# Designing a minibinder against 2-C-methyl-D-erythritol 2,4-cyclodiphosphate synthase

The binder covers a small patch of loop and strand on the bacterial enzyme 2-C-methyl-D-erythritol 2,4-cyclodiphosphate synthase, where isoleucine, proline and phenylalanine lie among polar and charged residues. All structures here are computed, and every verdict on binding comes from a prediction about the interface rather than a measurement.

Target sequence: MQFKIGMGYDIHKLIIGRPLKLGGIEIPFTKGPKAHSDGDVLLHALIDALLGATGKGDIGQHFPDTDAKWKDAKSTDMLVQVFKPIYEREWAVNNLDATILTEQPKLKKYIPAMREHLANILQMEKMDVNIKAGTNEECGEIGRGEAIAAQVVVLLELRPRSKHPFSIT

Starting minibinder, 81 residues: GRGRRFSPAEDAELEAGFIARLRVVLGSNPDPALTPEMMRKLYRLMRDPADDAAFLAEVKKVKNEDARDFILQWKPDLYAQ

This is the structural model for those sequences.
């Protein structure tokens, strides 16, 4: 029985008129992240955590901002690219815990859909995907509504499986 | 200076962003006060402090509360940028 822990963090400036995506879910809001990709801070922090758990560096090493291949990329596709080899090496995500930090918008009604989306990609039960939202108590750039951030912790567990190819339905 | 000055290209981009994000807020729940023409008018009215009364009068016609709150939030967010 083997376990690996990883953690990730991401932050982006919020820019008026840009789409806001979190955990693969588009959220109605006046602002969205300034990023080369779709700027999904939750998925970026999760990717960072998975890379950390497997000793593969960080998201910037795998998806550099200077590489035009990743311009306008969907963060879900980046997550699949990172997770597929982890799954094929028979690692499972035992559980994950995440915190999204933003003053607005209120995220409560979108969290169940984010949990379902992540659970589907990561081959997890929804109950093992936890997502929390909080403000930065009006402190700093996040507290002024100028940025949005996420933190993620994952626990990987080695789970030998019979032949079951990775797929998302 | 004047924090609300935008080039014609910036202004067109910001107007398009306003309309695109407002449509996400509306989703499948259209509001009769929010025709495409009225969305453009609301953007133009929020650009000039002299139009504040006219802006608020048009916003009052919007019945969808989420859309009304979004429109009211857009104006301070525009000027904070």
């Amino acid at each position: 029985m083997q376990f690996k822990i990883g953690m990730g963090y991401d932050i982006h400036k919020l820019i008026i008129g840009r789409p806001l995506k979190l955990g693969g879910i588009e959220i109605p809001f006046t602002k969205g992240p300034k990023a080369h990709s779709d700027g999904d801070v939750l998925l970026h922090a999760l990717i960072d955590a998975l890379l950390g758990a497997t000793g593969k560096g960080d998201i910037g090493q795998h998806f550099p901002d200077t590489d035009a291949k990743w311009k306008d990329a969907k963060s879900t596709d980046m997550l699949v690219q990172v997770f597929k080899p982890i799954y094929e090496r028979e690692w499972a995500v035992n559980n994950l815990d995440a915190t999204i930090l933003t003053e607005q918008p209120k995220l409560k009604k979108y969290i169940p859909a984010m949990r379902e989306h992540l659970a589907n990609i990561l081959q997890m039960e929804k109950m093992d995907v936890n997502i929390k939202a909080g403000t930065n108590e009006e402190c700093g750039e996040i507290g002024r509504g100028e940025a949005i951030a996420a933190q993620v912790v994952v626990l990987l567990e080695l789970r030998p499986r019979s032949k079951h190819p990775f797929s998302i339905t | 200076g004047r924090g609300r000055r935008f080039s014609p290209a910036e202004d067109a981009e910001l107007e398009a962003g306003f309309i695109a994000r407002l449509r996400v807020v509306l989703g499948s729940n259209p509001d009769p006060a929010l025709t495409p023409e009225m969305m453009r008018k609301l953007y133009r009215l929020m650009r000039d402090p002299a139009d504040d009364a006219a802006f608020l009068a048009e916003v009052k016609k919007v019945k969808n509360e989420d859309a009304r709150d979004f429109i009211l939030q857009w104006k301070p967010d525009l000027y904070a940028q």

From helix 1 of the binder, R21 lies against target G17 and P19 and forms a salt bridge with target E26, while V24 meets target E26 and P28. Binder F70, Q73, W74, D77 and L78 in helix 4, followed by Q81 in the terminal loop, together cover target I16, G17, F29, T30 and K31. Each round modifies the current lead, meaning the best design so far.

1. With W74F, predicted affinity falls sharply. The helix 4 tryptophan rests on target I16, G17 and T30, whereas the phenylalanine variant cannot be placed on the target with confidence. The smaller ring may supply too little packing in this sequence, and the starting design remains the current lead.

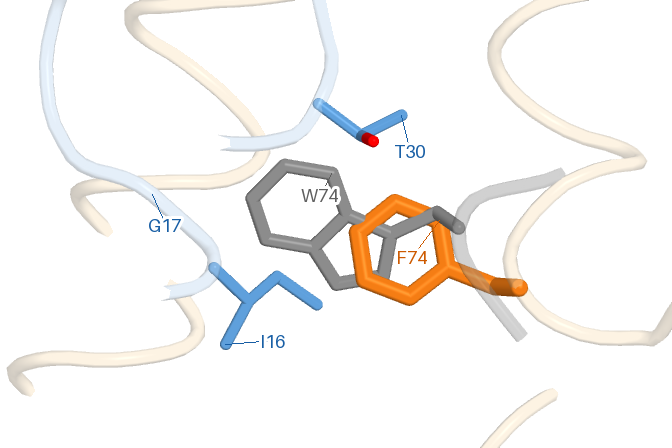
W74F is shown laid onto the earlier design's pose, with the old side chain gray, the new one orange, and target I16, G17 and T30 blue. Each close-up shows one of several predicted models, with close polar atoms joined by dashes; some don't hold up in repeat predictions, and the text doesn't count them.

2. Y79D gives a better predicted binder and is carried forward. Neither tyrosine nor aspartate at this helix 4 position makes lasting contact with the target, so direct contacts do not explain the gain.

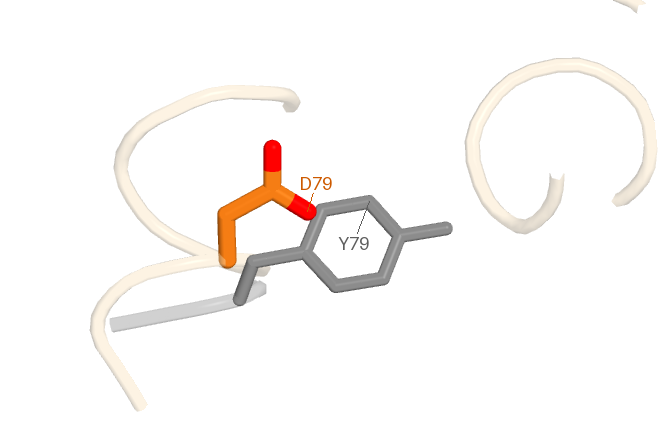
Y79D is shown with no target residue close enough to draw.

3. W74F, now made alongside D79, is favored by the calculation and joins the current lead. Phenylalanine keeps the packing against target I16 and T30 but gives up G17. Elsewhere, binder R21 gains a hydrogen bond to the backbone of target G17, and binder L78 loses contact with target I16. The contrast with round 1 shows that a substitution's effect can depend on a residue outside the interface.

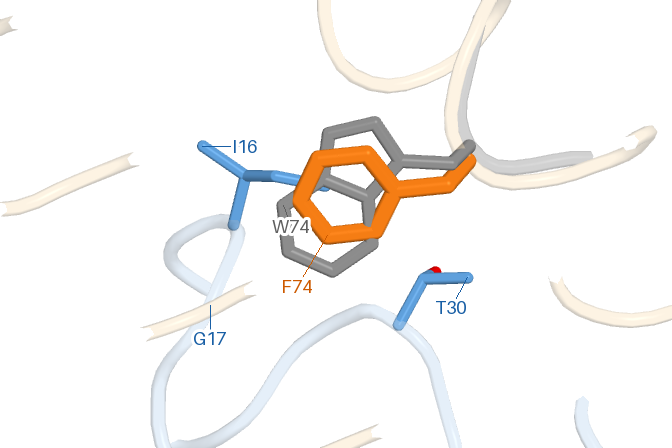
W74F appears beside target I16, G17 and T30.

4. Q81E is strongly disfavored by the calculation. In the current lead, the terminal glutamine leans on target I16 and hydrogen bonds to its backbone; with glutamate, no reliable binding mode emerges. Glutamate has a similar shape but lacks the amide's hydrogen bond donor and adds negative charge beside a hydrophobic residue, either of which could matter.

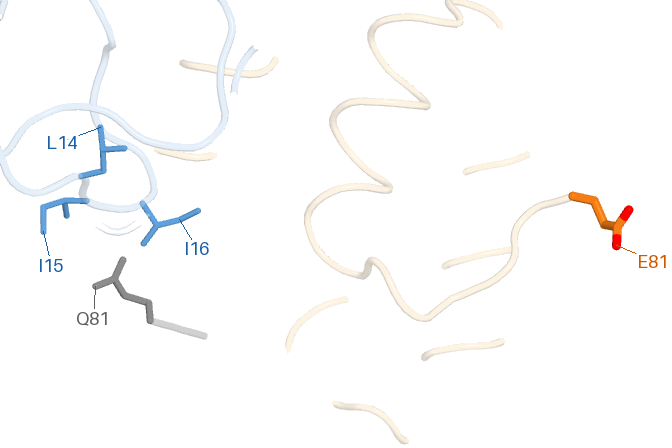
Q81E is laid onto the earlier design's pose near target L14, I15 and I16.

5. S7T leaves predicted affinity about the same and is not kept. Neither side chain at this loop position steadily engages the target. Binder R21 loses its hydrogen bond to the backbone of target G17, which suggests that this bond contributes little.

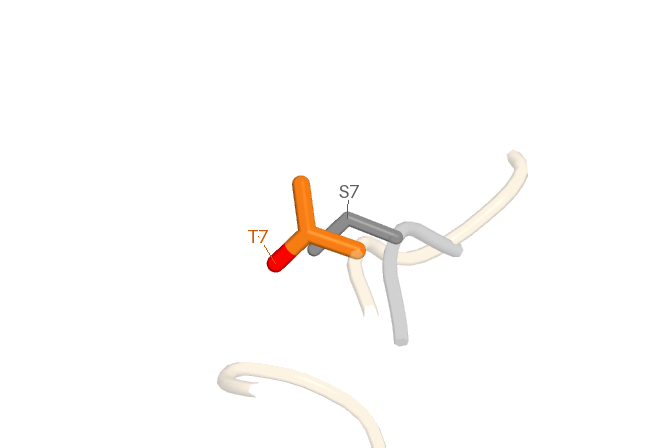
S7T is shown with no target residue within drawing distance.

6. F74Y is neither favored nor disfavored by the calculation, so F74 stays. Tyrosine retains the contacts with target I16 and T30 and adds G17, while binder R21 picks up target R18. The site appears to accommodate the hydroxyl without benefiting from the extra contact.

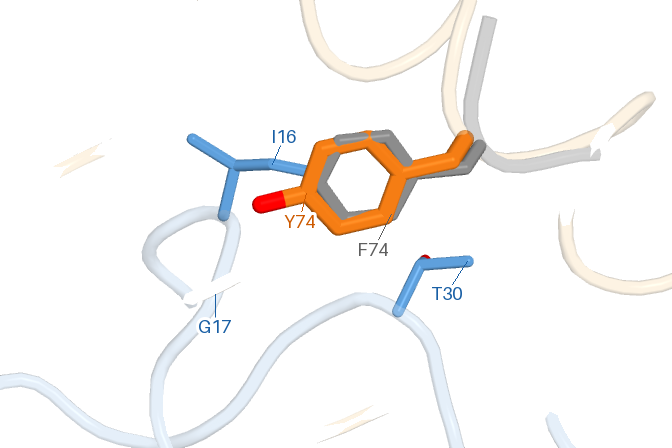
F74Y appears with target I16, G17 and T30.

7. Q73H makes a much poorer predicted binder. The helix 4 glutamine sits against target T30, and the histidine variant has no dependable placement. A rigid imidazole ring may be unable to fit where the flexible glutamine does.

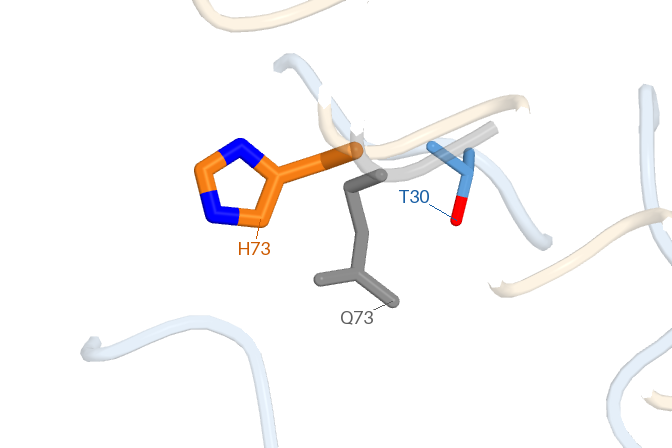
Q73H is shown next to target T30.

8. Under F74Y/D77N, predicted affinity falls steeply. In the current lead, F74 covers target I16 and T30, while D77 hydrogen bonds to target T30 and lies against target K31; the variant yields no convincing complex. Because F74Y alone is neutral in round 6, the loss points to D77N, at least in combination with tyrosine. Asparagine can still form hydrogen bonds, so the missing negative charge near the target lysine is a plausible cause.

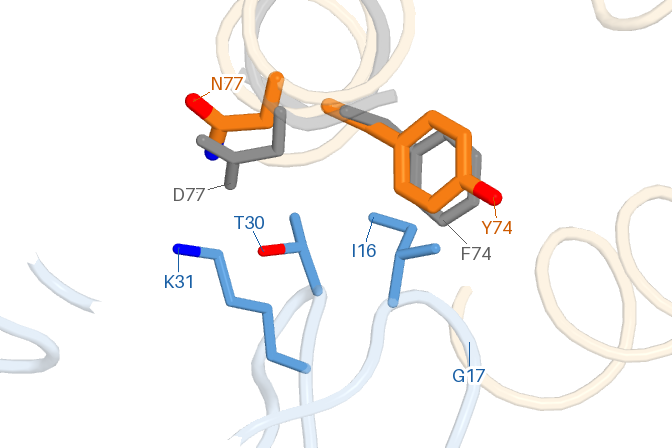
F74Y/D77N is laid onto the earlier design's pose with target I16, G17, T30 and K31.

9. With A33V/P76K, predicted affinity rises, and both substitutions enter the current lead. Neither binder position, 33 in a loop or 76 in helix 4, holds a steady target contact before or after. Binder L78 regains its packing against target I16, while binder Q81 loses its hydrogen bond to that residue's backbone. Replacing proline may let the helix settle differently, but the two substitutions are not tested separately, so neither can be given the credit.

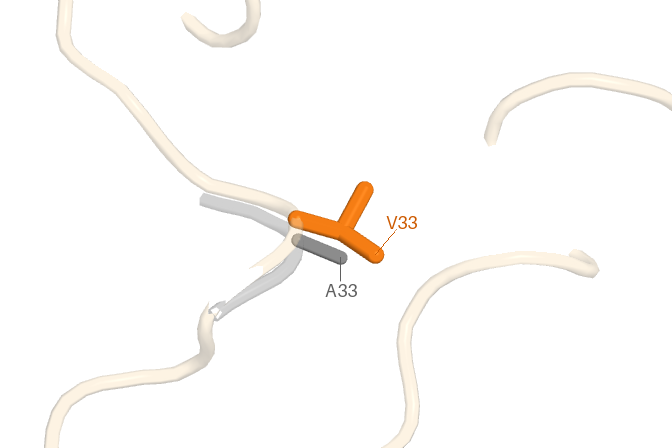
A33V is shown with no target residue near enough to include.

10. The calculation strongly disfavors R21K. Arginine extends from helix 1 across target G17 and P19 and pairs with target E26, but with lysine the binder's position becomes uncertain. Positive charge alone seems insufficient, and the reach and broad, flat guanidinium group of arginine probably matter too.

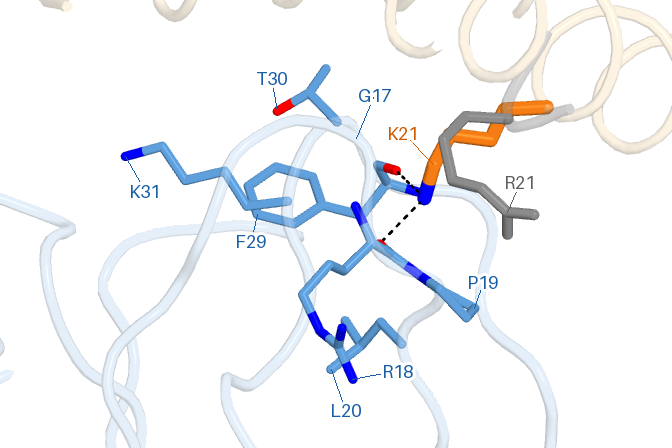
R21K appears among target G17, R18, P19, L20, F29, T30 and K31.

11. V24R produces a far poorer predicted binder. The helix 1 valine touches target E26 and P28; arginine keeps the E26 contact and adds a salt bridge to it, but loses P28. The new ion pair apparently cannot replace compact nonpolar packing on the proline ring, perhaps because binder R21 already provides that glutamate with a partner.

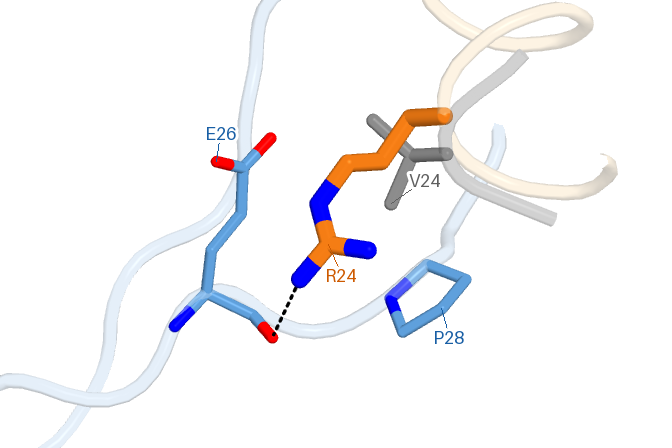
V24R is shown with target E26 and P28.

12. After V25Y, predicted affinity falls. This helix 1 valine only grazes target P28, whereas tyrosine lies against target P28 and F29 and hydrogen bonds to the P28 backbone. However, binder V24 loses target E26, and binder F70 loses target F29. The large ring seems to gain its contacts at the expense of existing ones.

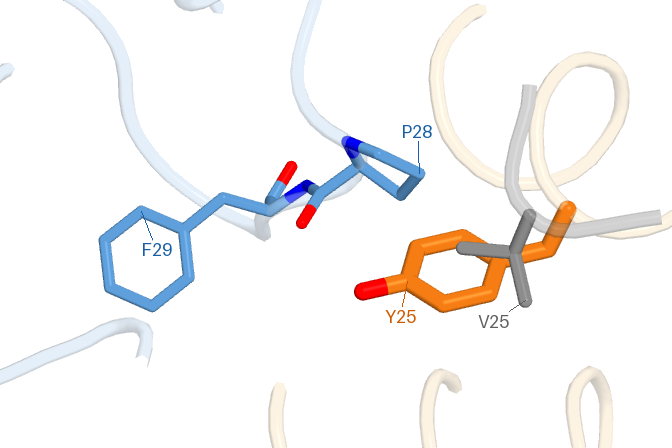
V25Y appears beside target P28 and F29.

13. G17Q in the binder is heavily disfavored by the calculation. The helix 1 glycine just brushes target G17, which happens to share its number. Glutamine makes fuller contact there, but binder F74, which reaches target G17 in the current lead, no longer does so. A side chain here may crowd the close approach of the two proteins.

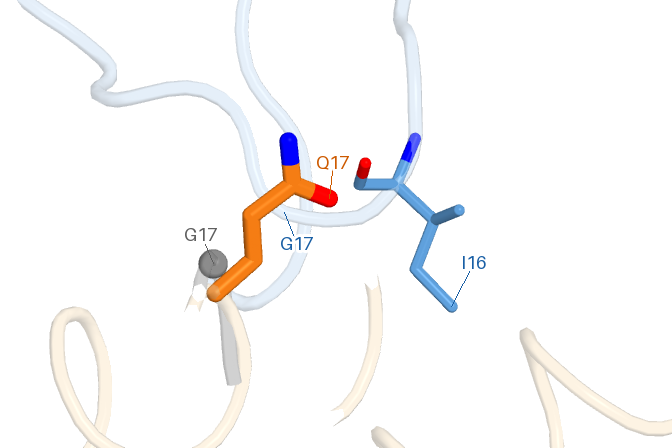
Binder G17Q is shown with target I16 and G17.

14. D77W yields a much poorer predicted binder. Aspartate hydrogen bonds to target T30 and rests against target K31, while the tryptophan variant finds no trustworthy arrangement on the target. Bulk may contribute, but the feature shared with round 8 is the loss of a carboxylate beside the lysine.

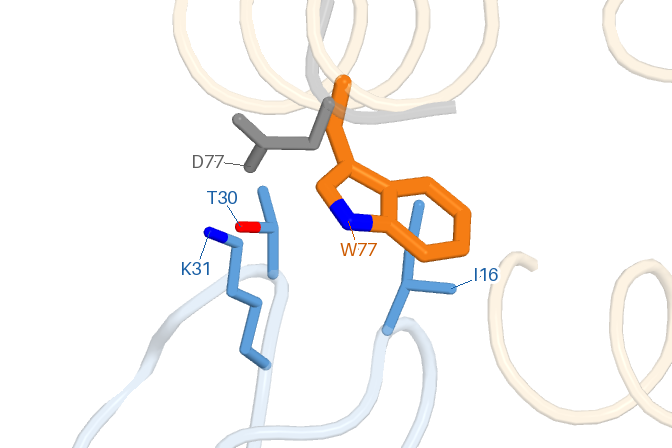
D77W is laid onto the earlier design's pose near target I16, T30 and K31.

15. With R21W, predicted affinity falls a long way. The complex can no longer be modelled confidently once the arginine that meets target G17, P19 and E26 is replaced. Tryptophan offers a flat surface, but it cannot form the salt bridge and may be too rigid to follow the same path.

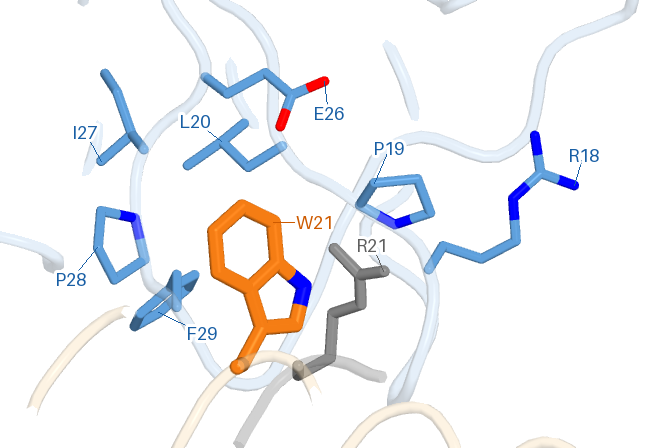
R21W appears among target R18, P19, L20, E26, I27, P28 and F29.

16. R21Q is a poorer predicted binder, though by less than the lysine and tryptophan variants. Glutamine preserves the contact with target P19 but loses target G17 and the salt bridge to target E26, so it seems to fill only part of arginine's role. The contacts do not explain why it fares better than lysine.

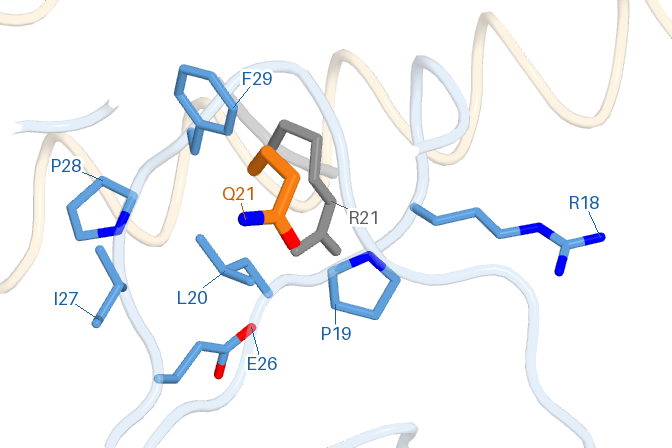
R21Q is shown with target R18, P19, L20, E26, I27, P28 and F29.

The best design overall comes from round 9 and carries A33V/W74F/P76K/Y79D. It is a far better predicted binder than the starting design, and its interface is modelled with confidence.

Final sequence: GRGRRFSPAEDAELEAGFIARLRVVLGSNPDPVLTPEMMRKLYRLMRDPADDAAFLAEVKKVKNEDARDFILQFKKDLDAQ

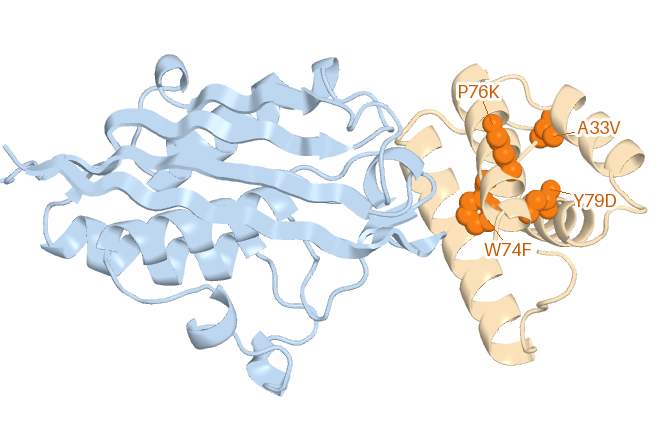
The whole final complex is shown with the target pale blue, the binder pale orange, and side chains that differ from the start as orange spheres.

Against this target, the predictions favor a binder whose helix 1 presents arginine at 21 to span target G17, P19 and E26, and a compact nonpolar residue at 24 to meet target P28. On helix 4, they favor glutamine at 73 against target T30, aspartate at 77 beside target T30 and K31, and an aromatic ring at 74 over target I16 and T30. With binder D79 present, phenylalanine at 74 is preferred to tryptophan, and tyrosine does about as well as phenylalanine. Binder F70 and L78 add hydrophobic packing, though neither is varied, and glutamine is preferred to glutamate at 81, next to target I16.

The predictions argue against the bulkier residues tried at binder 17, 24 and 25, even when they create new contacts, and against assuming that lysine can stand in for R21 or asparagine for D77. They also favor D79 and the pair V33 and K76, so binder positions without steady target contact deserve attention alongside those that carry the interface.